# Shaping a minibinder against a DUF7768 domain-containing protein

This site on a DUF7768 domain-containing protein mixes methionines, leucines and aromatic rings with charged glutamates, arginines and lysine. A binder must shield the oily surface from water without stranding those charges away from solvent or a partner.

Target sequence: MIDLMLKKVLSAQVVYICAPLRDCLDSEVIENQRRAKRYATDVMEFYECKTIAPQPYLPEMLDLDDPRQYGLSLRFREELMGLCTVILVCGEALTPEMQQELLLAIGKGLLIVTQPENAALVHAFLLNRGLSPEVGL

The starting minibinder has 70 residues and meets the site with two helices.

Starting sequence: MKKKNNFFISEEKEKKIKKQQKEFLSLFLIKFFKFVKEEAKDDDDDDDDRELILAILTNVRKKYPDFISF

Co-folded model of the target and the binder:
Amino acid sequence: MIDLMLKKVLSAQVVYICAPLRDCLDSEVIENQRRAKRYATDVMEFYECKTIAPQPYLPEMLDLDDPRQYGLSLRFREELMGLCTVILVCGEALTPEMQQELLLAIGKGLLIVTQPENAALVHAFLLNRGLSPEVGL
Amino acid sequence: MKKKNNFFISEEKEKKIKKQQKEFLSLFLIKFFKFVKEEAKDDDDDDDDRELILAILTNVRKKYPDFISF
């Protein structure tokens, strides 16, 4: 039921994957890179959409602990979001980095879509900033 | 994991996944190089920014040598 509604929203779209990368207490960056690759492939196969997931590649290209390179990464992610219509939140955490991506996505007009394991976190974040939750689960 | 009873992954599914991952990496690298080159143009007055951008490009070329084309 919810999967059918989500499939209808995501099908034929280009979906930006928003998922944990850095600053996770429970997992290291390398594991989060692997998880993001799995999210991207699973979402693409299950919902018949295209996905853009920067997490597997950004740490190989930029030193994200350097503030200037982190800033470059955010501008580049915003440019990638210009190819997308939806941002899909994956995983069980909503890290500060993911929060910055959500703010960029709102500015680019992307539809925010959540999953059951993160919907409460995302909705609370949006409400605390005076933003209305969008279509989501 | 959500597929704990499925020990078989078809060779066609694995090939499709690898192909898609390679296509995403190629697109990502093309977009990244173009983005970084545009950032270099905007920083004509700041030699430190230009050196950082050059170091970034050098590092990426080392890590992905098969993508040395334009």

All structures and binding outcomes here are computed predictions, not measurements. Each design is built from and compared with the parent, the best design so far. Residues belong to the binder unless identified as the target's.

## Phe24 to Thr and Phe35 to Tyr

On the first helix, Phe24 grazes target Thr51, while Phe35 rests against target Leu72, Arg75 and Phe76. The pair of substitutions is predicted to weaken binding greatly. No reliable bound arrangement emerges, so contacts cannot explain why.

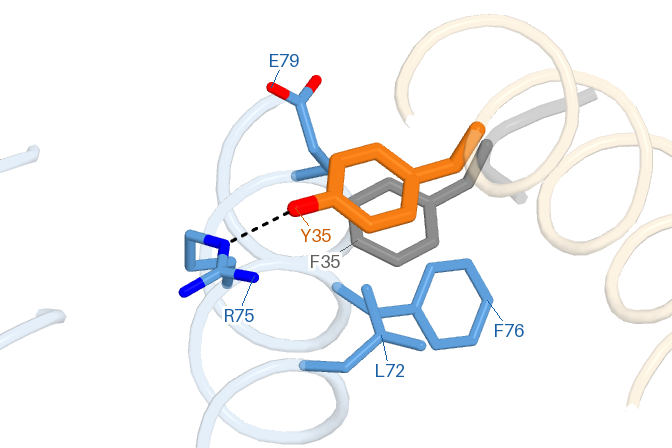
Phe35 to Tyr, with the old side chain gray, the new orange, and target Leu72, Arg75 and Phe76 blue. Dashes in these pictures mark polar contacts in a single prediction; a bond that most other predictions lack is treated as absent in the text.

## Phe32 to Tyr and Asp49 to Asn

Phe32 nestles among target Met61, Leu62 and Phe76; Asp49, on the second helix, forms a salt bridge with target Arg68. This design is a far poorer predicted binder, with no dependable placement. Burying a hydroxyl or removing the charge could be responsible.

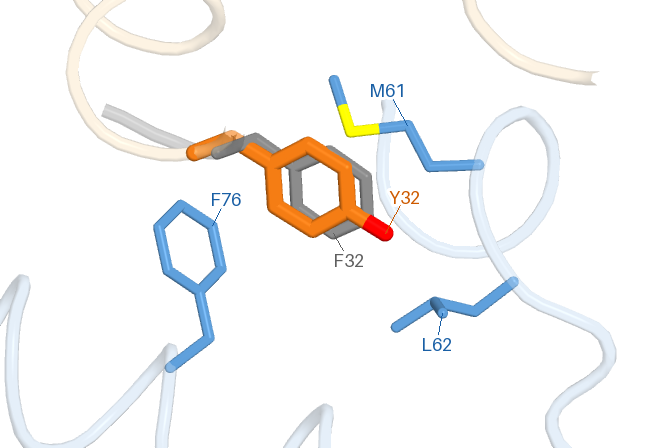
Phe32 to Tyr beside target Met61, Leu62 and Phe76.

## Phe24 to Leu and Ile56 to Gly

Phe24 makes little contact, whereas Ile56 on the second helix meets target Leu62 and Gln69. The predicted effect is negative. Leu24 reaches target Ala40 and Met44, but Gly56 only skims the surface. Lost packing and glycine's tendency to loosen helices may outweigh the gain.

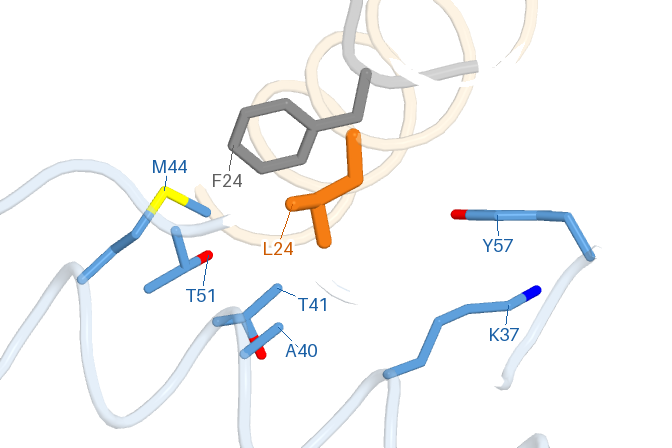
Phe24 to Leu near target Ala40, Met44 and Thr51.

## Phe28 to Leu, Phe35 to Tyr and Glu39 to Asp

Phe28 lies among target Pro54, Tyr57, Leu58, Met61, Phe76 and Leu80. Phe35 and Glu39 both engage target Leu72 and Arg75. The design is expected to be a weaker binder. Tyr35 keeps its neighbors, but Leu28 loses target Pro54 and Leu58, and the shorter Asp39 loses the salt bridge to target Arg75. Either loss could matter.

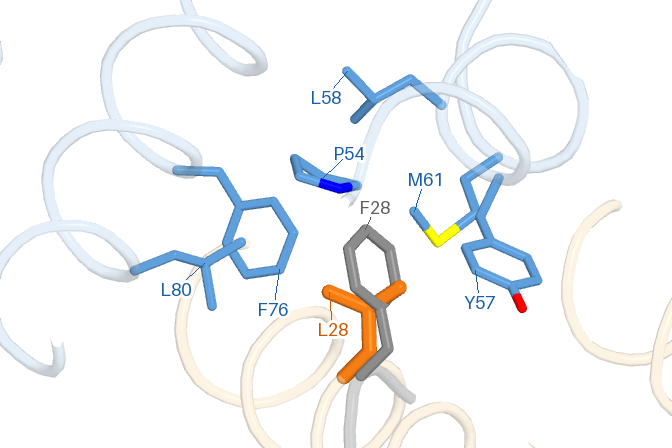
Phe28 to Leu among target Pro54, Tyr57, Leu58 and Met61.

## Phe28 to Tyr, Phe35 to Ser and Glu39 to Gln

The same positions, spanning the target's hydrophobic center and its Arg75, change again. The combination is predicted to be severely damaging. The binder shifts: Tyr28 moves to target Ile52, Leu80 and Leu83, Ser35 loses steady contact, and Gln39 hydrogen-bonds to target Arg75. The added hydroxyls may suit this oily surface poorly.

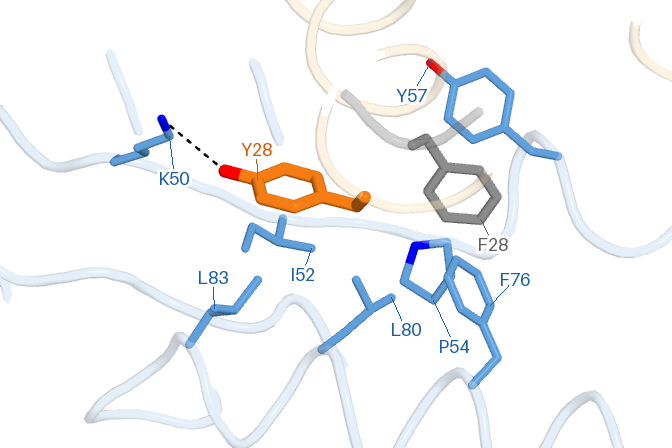
Phe28 to Tyr with target Ile52, Leu80 and Leu83.

## Gln20 to Leu and Ile56 to Lys

Gln20 leans on target Met44, and Ile56 on target Leu62 and Gln69. Predicted binding weakens sharply, and the binder's position becomes uncertain. A charge beside the target's leucine is a plausible cause, though not isolated here.

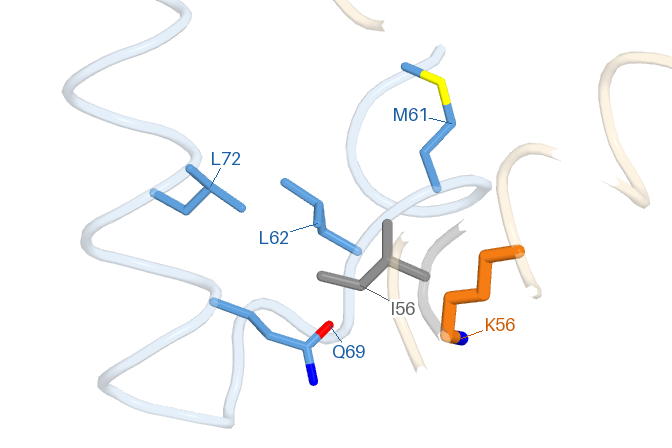
Ile56 to Lys beside target Leu62 and Gln69.

## Ile17 to Leu and Leu29 to Ser

Along the first helix, Ile17 touches target Thr41 and Leu29 touches target Met61. The predicted effect is strongly negative, leaving no trustworthy complex. Serine may remove hydrophobic support, although Leu17 could also contribute.

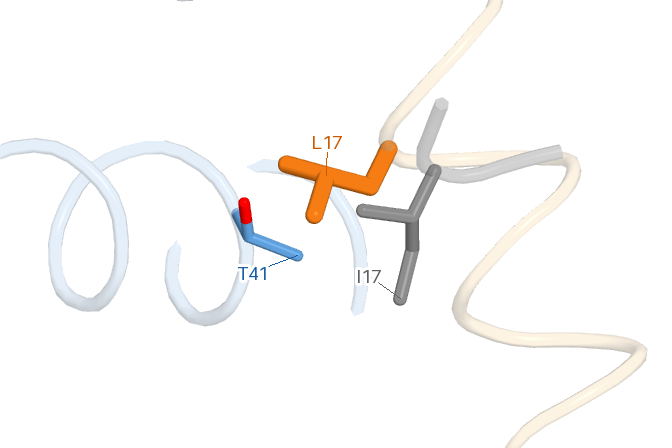
Ile17 to Leu next to target Thr41.

## Phe35 to Tyr and Glu39 to Lys

Phe35 covers target Leu72, Arg75 and Phe76, and Glu39 pairs with that arginine. This is a poorer predicted binder. Lys39 finds no steady partner, and the binder shifts, separating Phe28 from target Pro54 and Tyr57. Repulsion between lysine and the target's arginine may contribute.

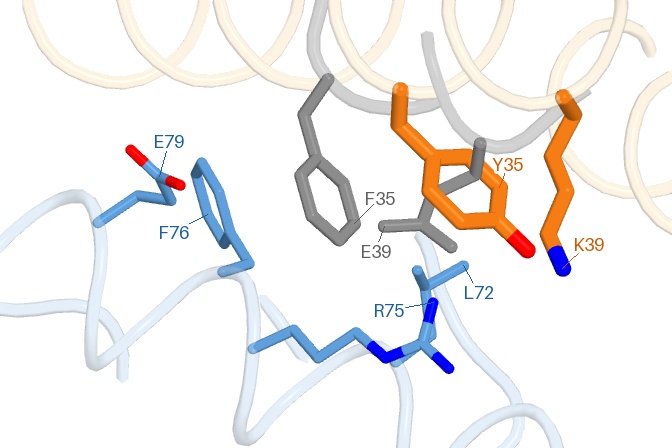
Phe35 to Tyr and Glu39 to Lys near target Leu72 and Arg75.

## Gln21 to Glu, Phe24 to Leu and Asp47 to Gly

Gln21 brushes target Lys37, Thr41 and Tyr57, Phe24 grazes target Thr51, and Asp47 has no lasting contact. Together the substitutions are predicted to strengthen binding, and this design becomes the parent. Glu21 settles against target Lys37, Leu24 meets target Ala40, Met44 and Tyr57, and Gly47 stays off the interface. Complementary charge and a better-fitting hydrophobic side chain may both help, but their shares cannot be separated.

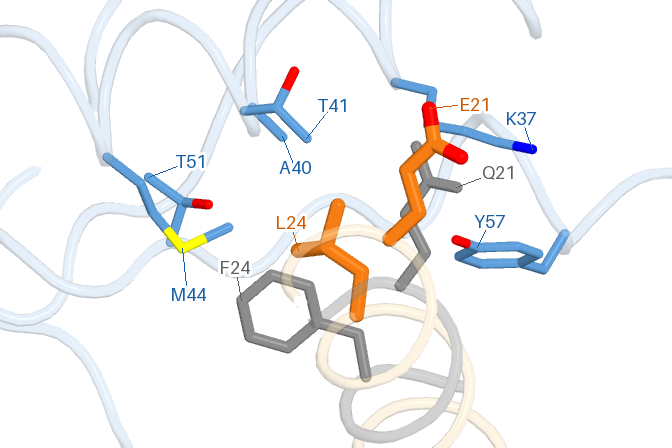
Phe24 to Leu and Gln21 to Glu with target Lys37, Ala40, Met44 and Tyr57.

## Leu24 to Phe, Asp49 to Glu and Ala55 to Ser

Leu24 contacts target Ala40, Met44 and Tyr57; Asp49 now only brushes target Arg68, and Ala55 has no steady partner. Weaker binding is predicted. Phe24 trades target Ala40 and Met44 for target Ile52 and Ala53, while the other substitutions add little contact. This suggests that leucine fits better.

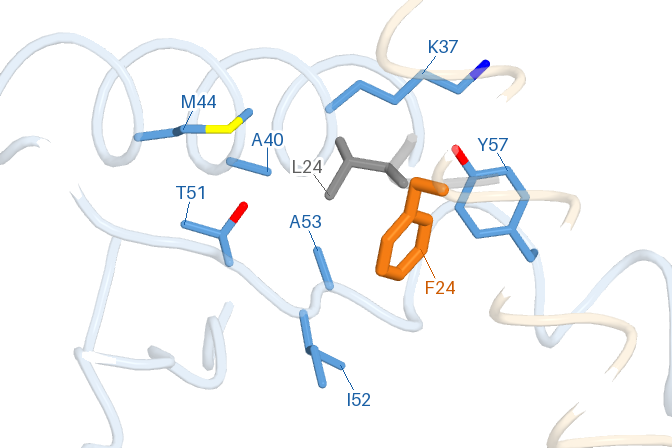
Leu24 to Phe among target Ala40, Met44, Ile52 and Ala53.

## Glu21 to Lys and Phe32 to Val

Glu21 adjoins target Lys37, and Phe32 spans target Met61, Leu62 and Phe76. The design is expected to be a much weaker binder and cannot be placed reliably. Like charges may repel, and valine may leave a cavity.

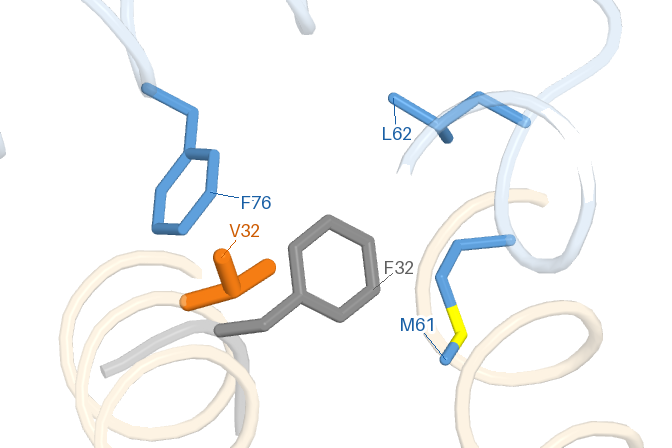
Phe32 to Val, overlaid on the parent's pose, with target Met61, Leu62 and Phe76.

## Leu24 to Gln, Phe32 to Leu and Glu39 to Ile

Leu24 and Phe32 cover patches around target Met44 and Leu62, respectively, while Glu39 pairs with target Arg75. The substitutions are predicted to be highly damaging. Gln24 hydrogen-bonds to the backbone of target Thr51, but Leu32 misses target Leu62 and the salt bridge disappears. The new bond apparently cannot compensate.

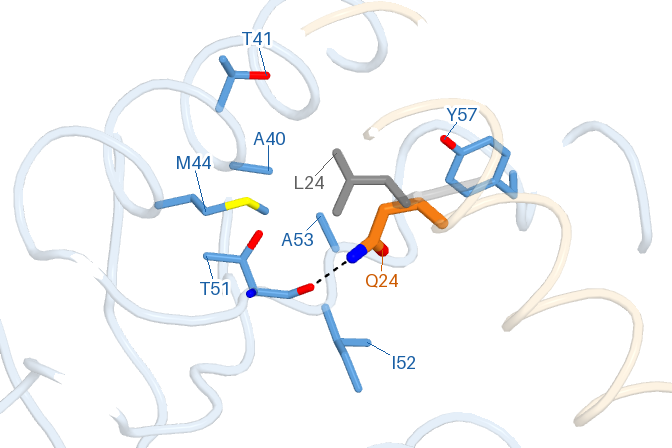
Leu24 to Gln near target Thr51 and Tyr57.

## Glu21 to Gln and Ile56 to Leu

Glu21 touches target Lys37, and Ile56 touches target Leu62. The predicted effect is negative. Leu56 keeps its contact while neutral Gln21 only grazes the lysine, pointing tentatively to lost charge attraction.

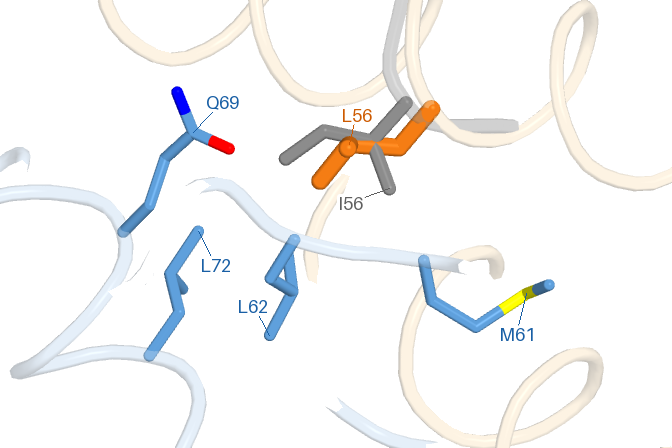
Ile56 to Leu beside target Leu62 and Gln69.

## Glu21 to Gln, Leu29 to His and Ile56 to Thr

Glu21 and Ile56 meet target Lys37 and Leu62, respectively; Leu29 now lightly touches target Met61. This is a far poorer predicted binder, without a credible bound arrangement. Replacing two hydrophobic side chains with polar ones may disturb the interface or the fold.

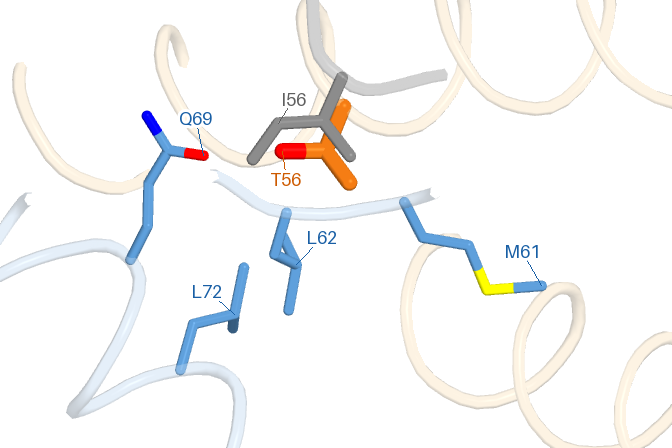
Ile56 to Thr near target Met61 and Leu62.

## Phe28 to Ile and Lys31 to Gln

Phe28 contacts target Pro54, Tyr57, Leu58, Met61 and Phe76, and Lys31 lies along target Phe76, Leu80 and Leu83. The pair is predicted to be advantageous and is carried forward in the new parent. Ile28 exchanges target Leu58 for target Leu80, while Gln31 keeps lysine's neighbors. Isoleucine may fit the hollow better, or a neutral amide may cost less to bury than a charge.

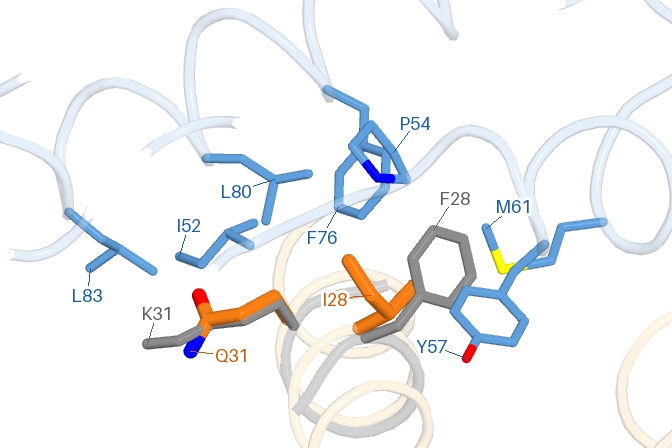
Phe28 to Ile and Lys31 to Gln with target Phe76, Leu80 and Leu83.

## Lys4 to His and Leu24 to Arg

Lys4 sits in a loop without steady target contact; Leu24 meets target Ala40 and Met44. The substitutions are predicted to be tolerated, with binding about unchanged, and the parent stays. Arg24 retains target Ala40 and hydrogen-bonds to target Thr41, perhaps offsetting the lost salt bridge between Lys16 and target Glu45.

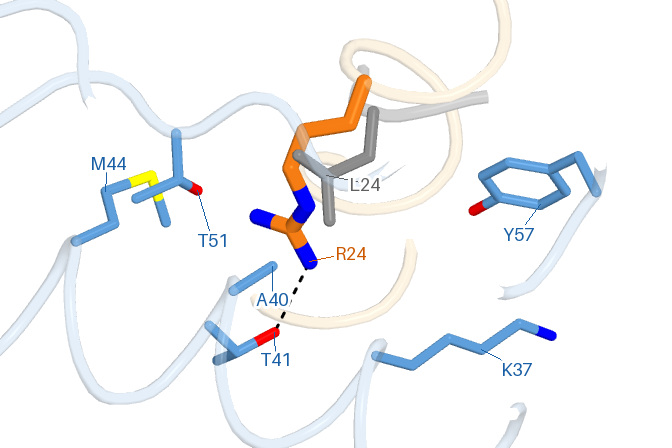
Leu24 to Arg beside target Ala40, Thr41 and Met44.

## Ile17 to Thr, Phe35 to Ile and Asp48 to Glu

Ile17 and Asp48 skim target Thr41 and Arg68, respectively, while Phe35 covers target Leu72, Arg75 and Phe76. These changes are predicted to weaken binding. Ile35 swaps target Arg75 for target Glu79, and Leu24 leaves target Ala40 and Met44. A flat ring may suit the arginine better.

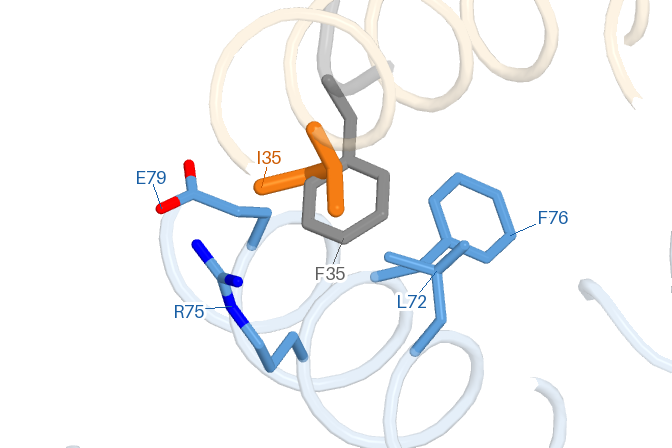
Phe35 to Ile among target Leu72, Arg75, Phe76 and Glu79.

## Phe32 to Glu and Asp48 to Trp

Phe32 sits against target Met61, Leu62 and Phe76, and Asp48 just reaches target Arg68. Much weaker binding is expected, and no reliable complex emerges. Placing a carboxylate in an oily patch is the likelier cause, though tryptophan's bulk may contribute.

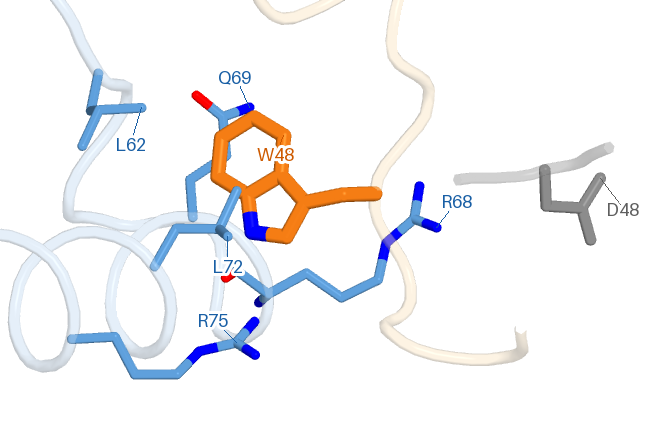
Asp48 to Trp, overlaid on the parent's pose, near target Arg68 and Leu72.

## Lys4 to Phe, Val60 to Ala and Tyr64 to His

Lys4 lacks a steady partner, Val60 touches target Met61, and loop residue Tyr64 rests on target Glu60. The predicted effect is strongly negative. Neither Phe4 nor Ala60 holds contact, His64 scarcely reaches the glutamate, and Lys63 loses its salt bridge to it. The smaller side chains probably loosen this edge.

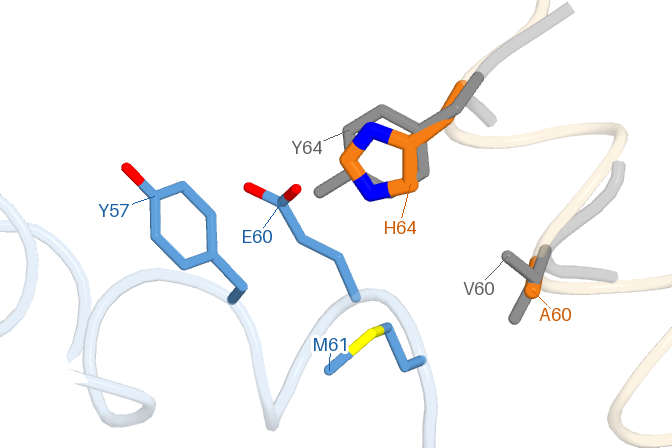
Tyr64 to His and Val60 to Ala with target Glu60 and Met61.

## The resulting design

The best design carries Gln21 to Glu, Phe24 to Leu, Phe28 to Ile, Lys31 to Gln and Asp47 to Gly. It is a far better predicted binder than the start, with a confidently modelled interface.

Final sequence: MKKKNNFFISEEKEKKIKKQEKELLSLILIQFFKFVKEEAKDDDDDGDDRELILAILTNVRKKYPDFISF

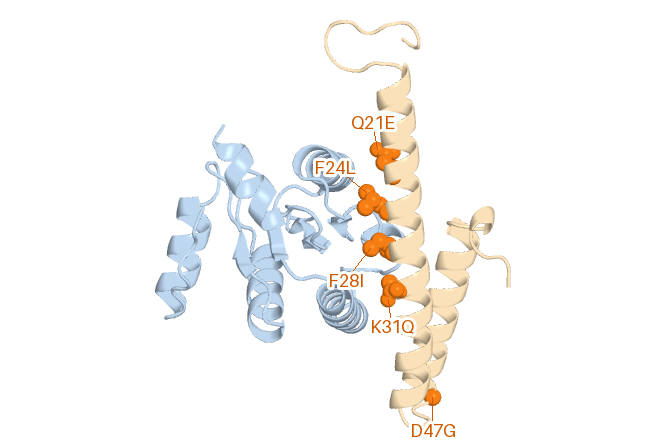
The final complex, with the target pale blue, the binder pale orange and substituted side chains as orange spheres.

## What this target wants

The predictions favor a hydrophobic stripe on the first helix: Ile28 and Phe32 against target Met61 and Phe76, and Phe35 against target Leu72 and Arg75, with neutral Gln31 alongside. Leucine suits position 24, near target Ala40 and Met44, although arginine appears tolerated. On the second helix, nonpolar Ile56 and Val60 cover target Leu62 and Met61.

Around this core, they favor complementary charges: Glu21 by target Lys37, Glu39 by target Arg75, Asp49 by target Arg68, Lys16 by target Glu45, and Lys63, flanked by Tyr64, by target Glu60.

Because substitutions come in groups, lessons about single positions remain inferences. With that caution, the predictions argue against replacing Phe32 or Phe35, even with tyrosine, making positions 29 or 56 polar, shrinking Ile56 or Val60, and giving up Glu21 or Glu39.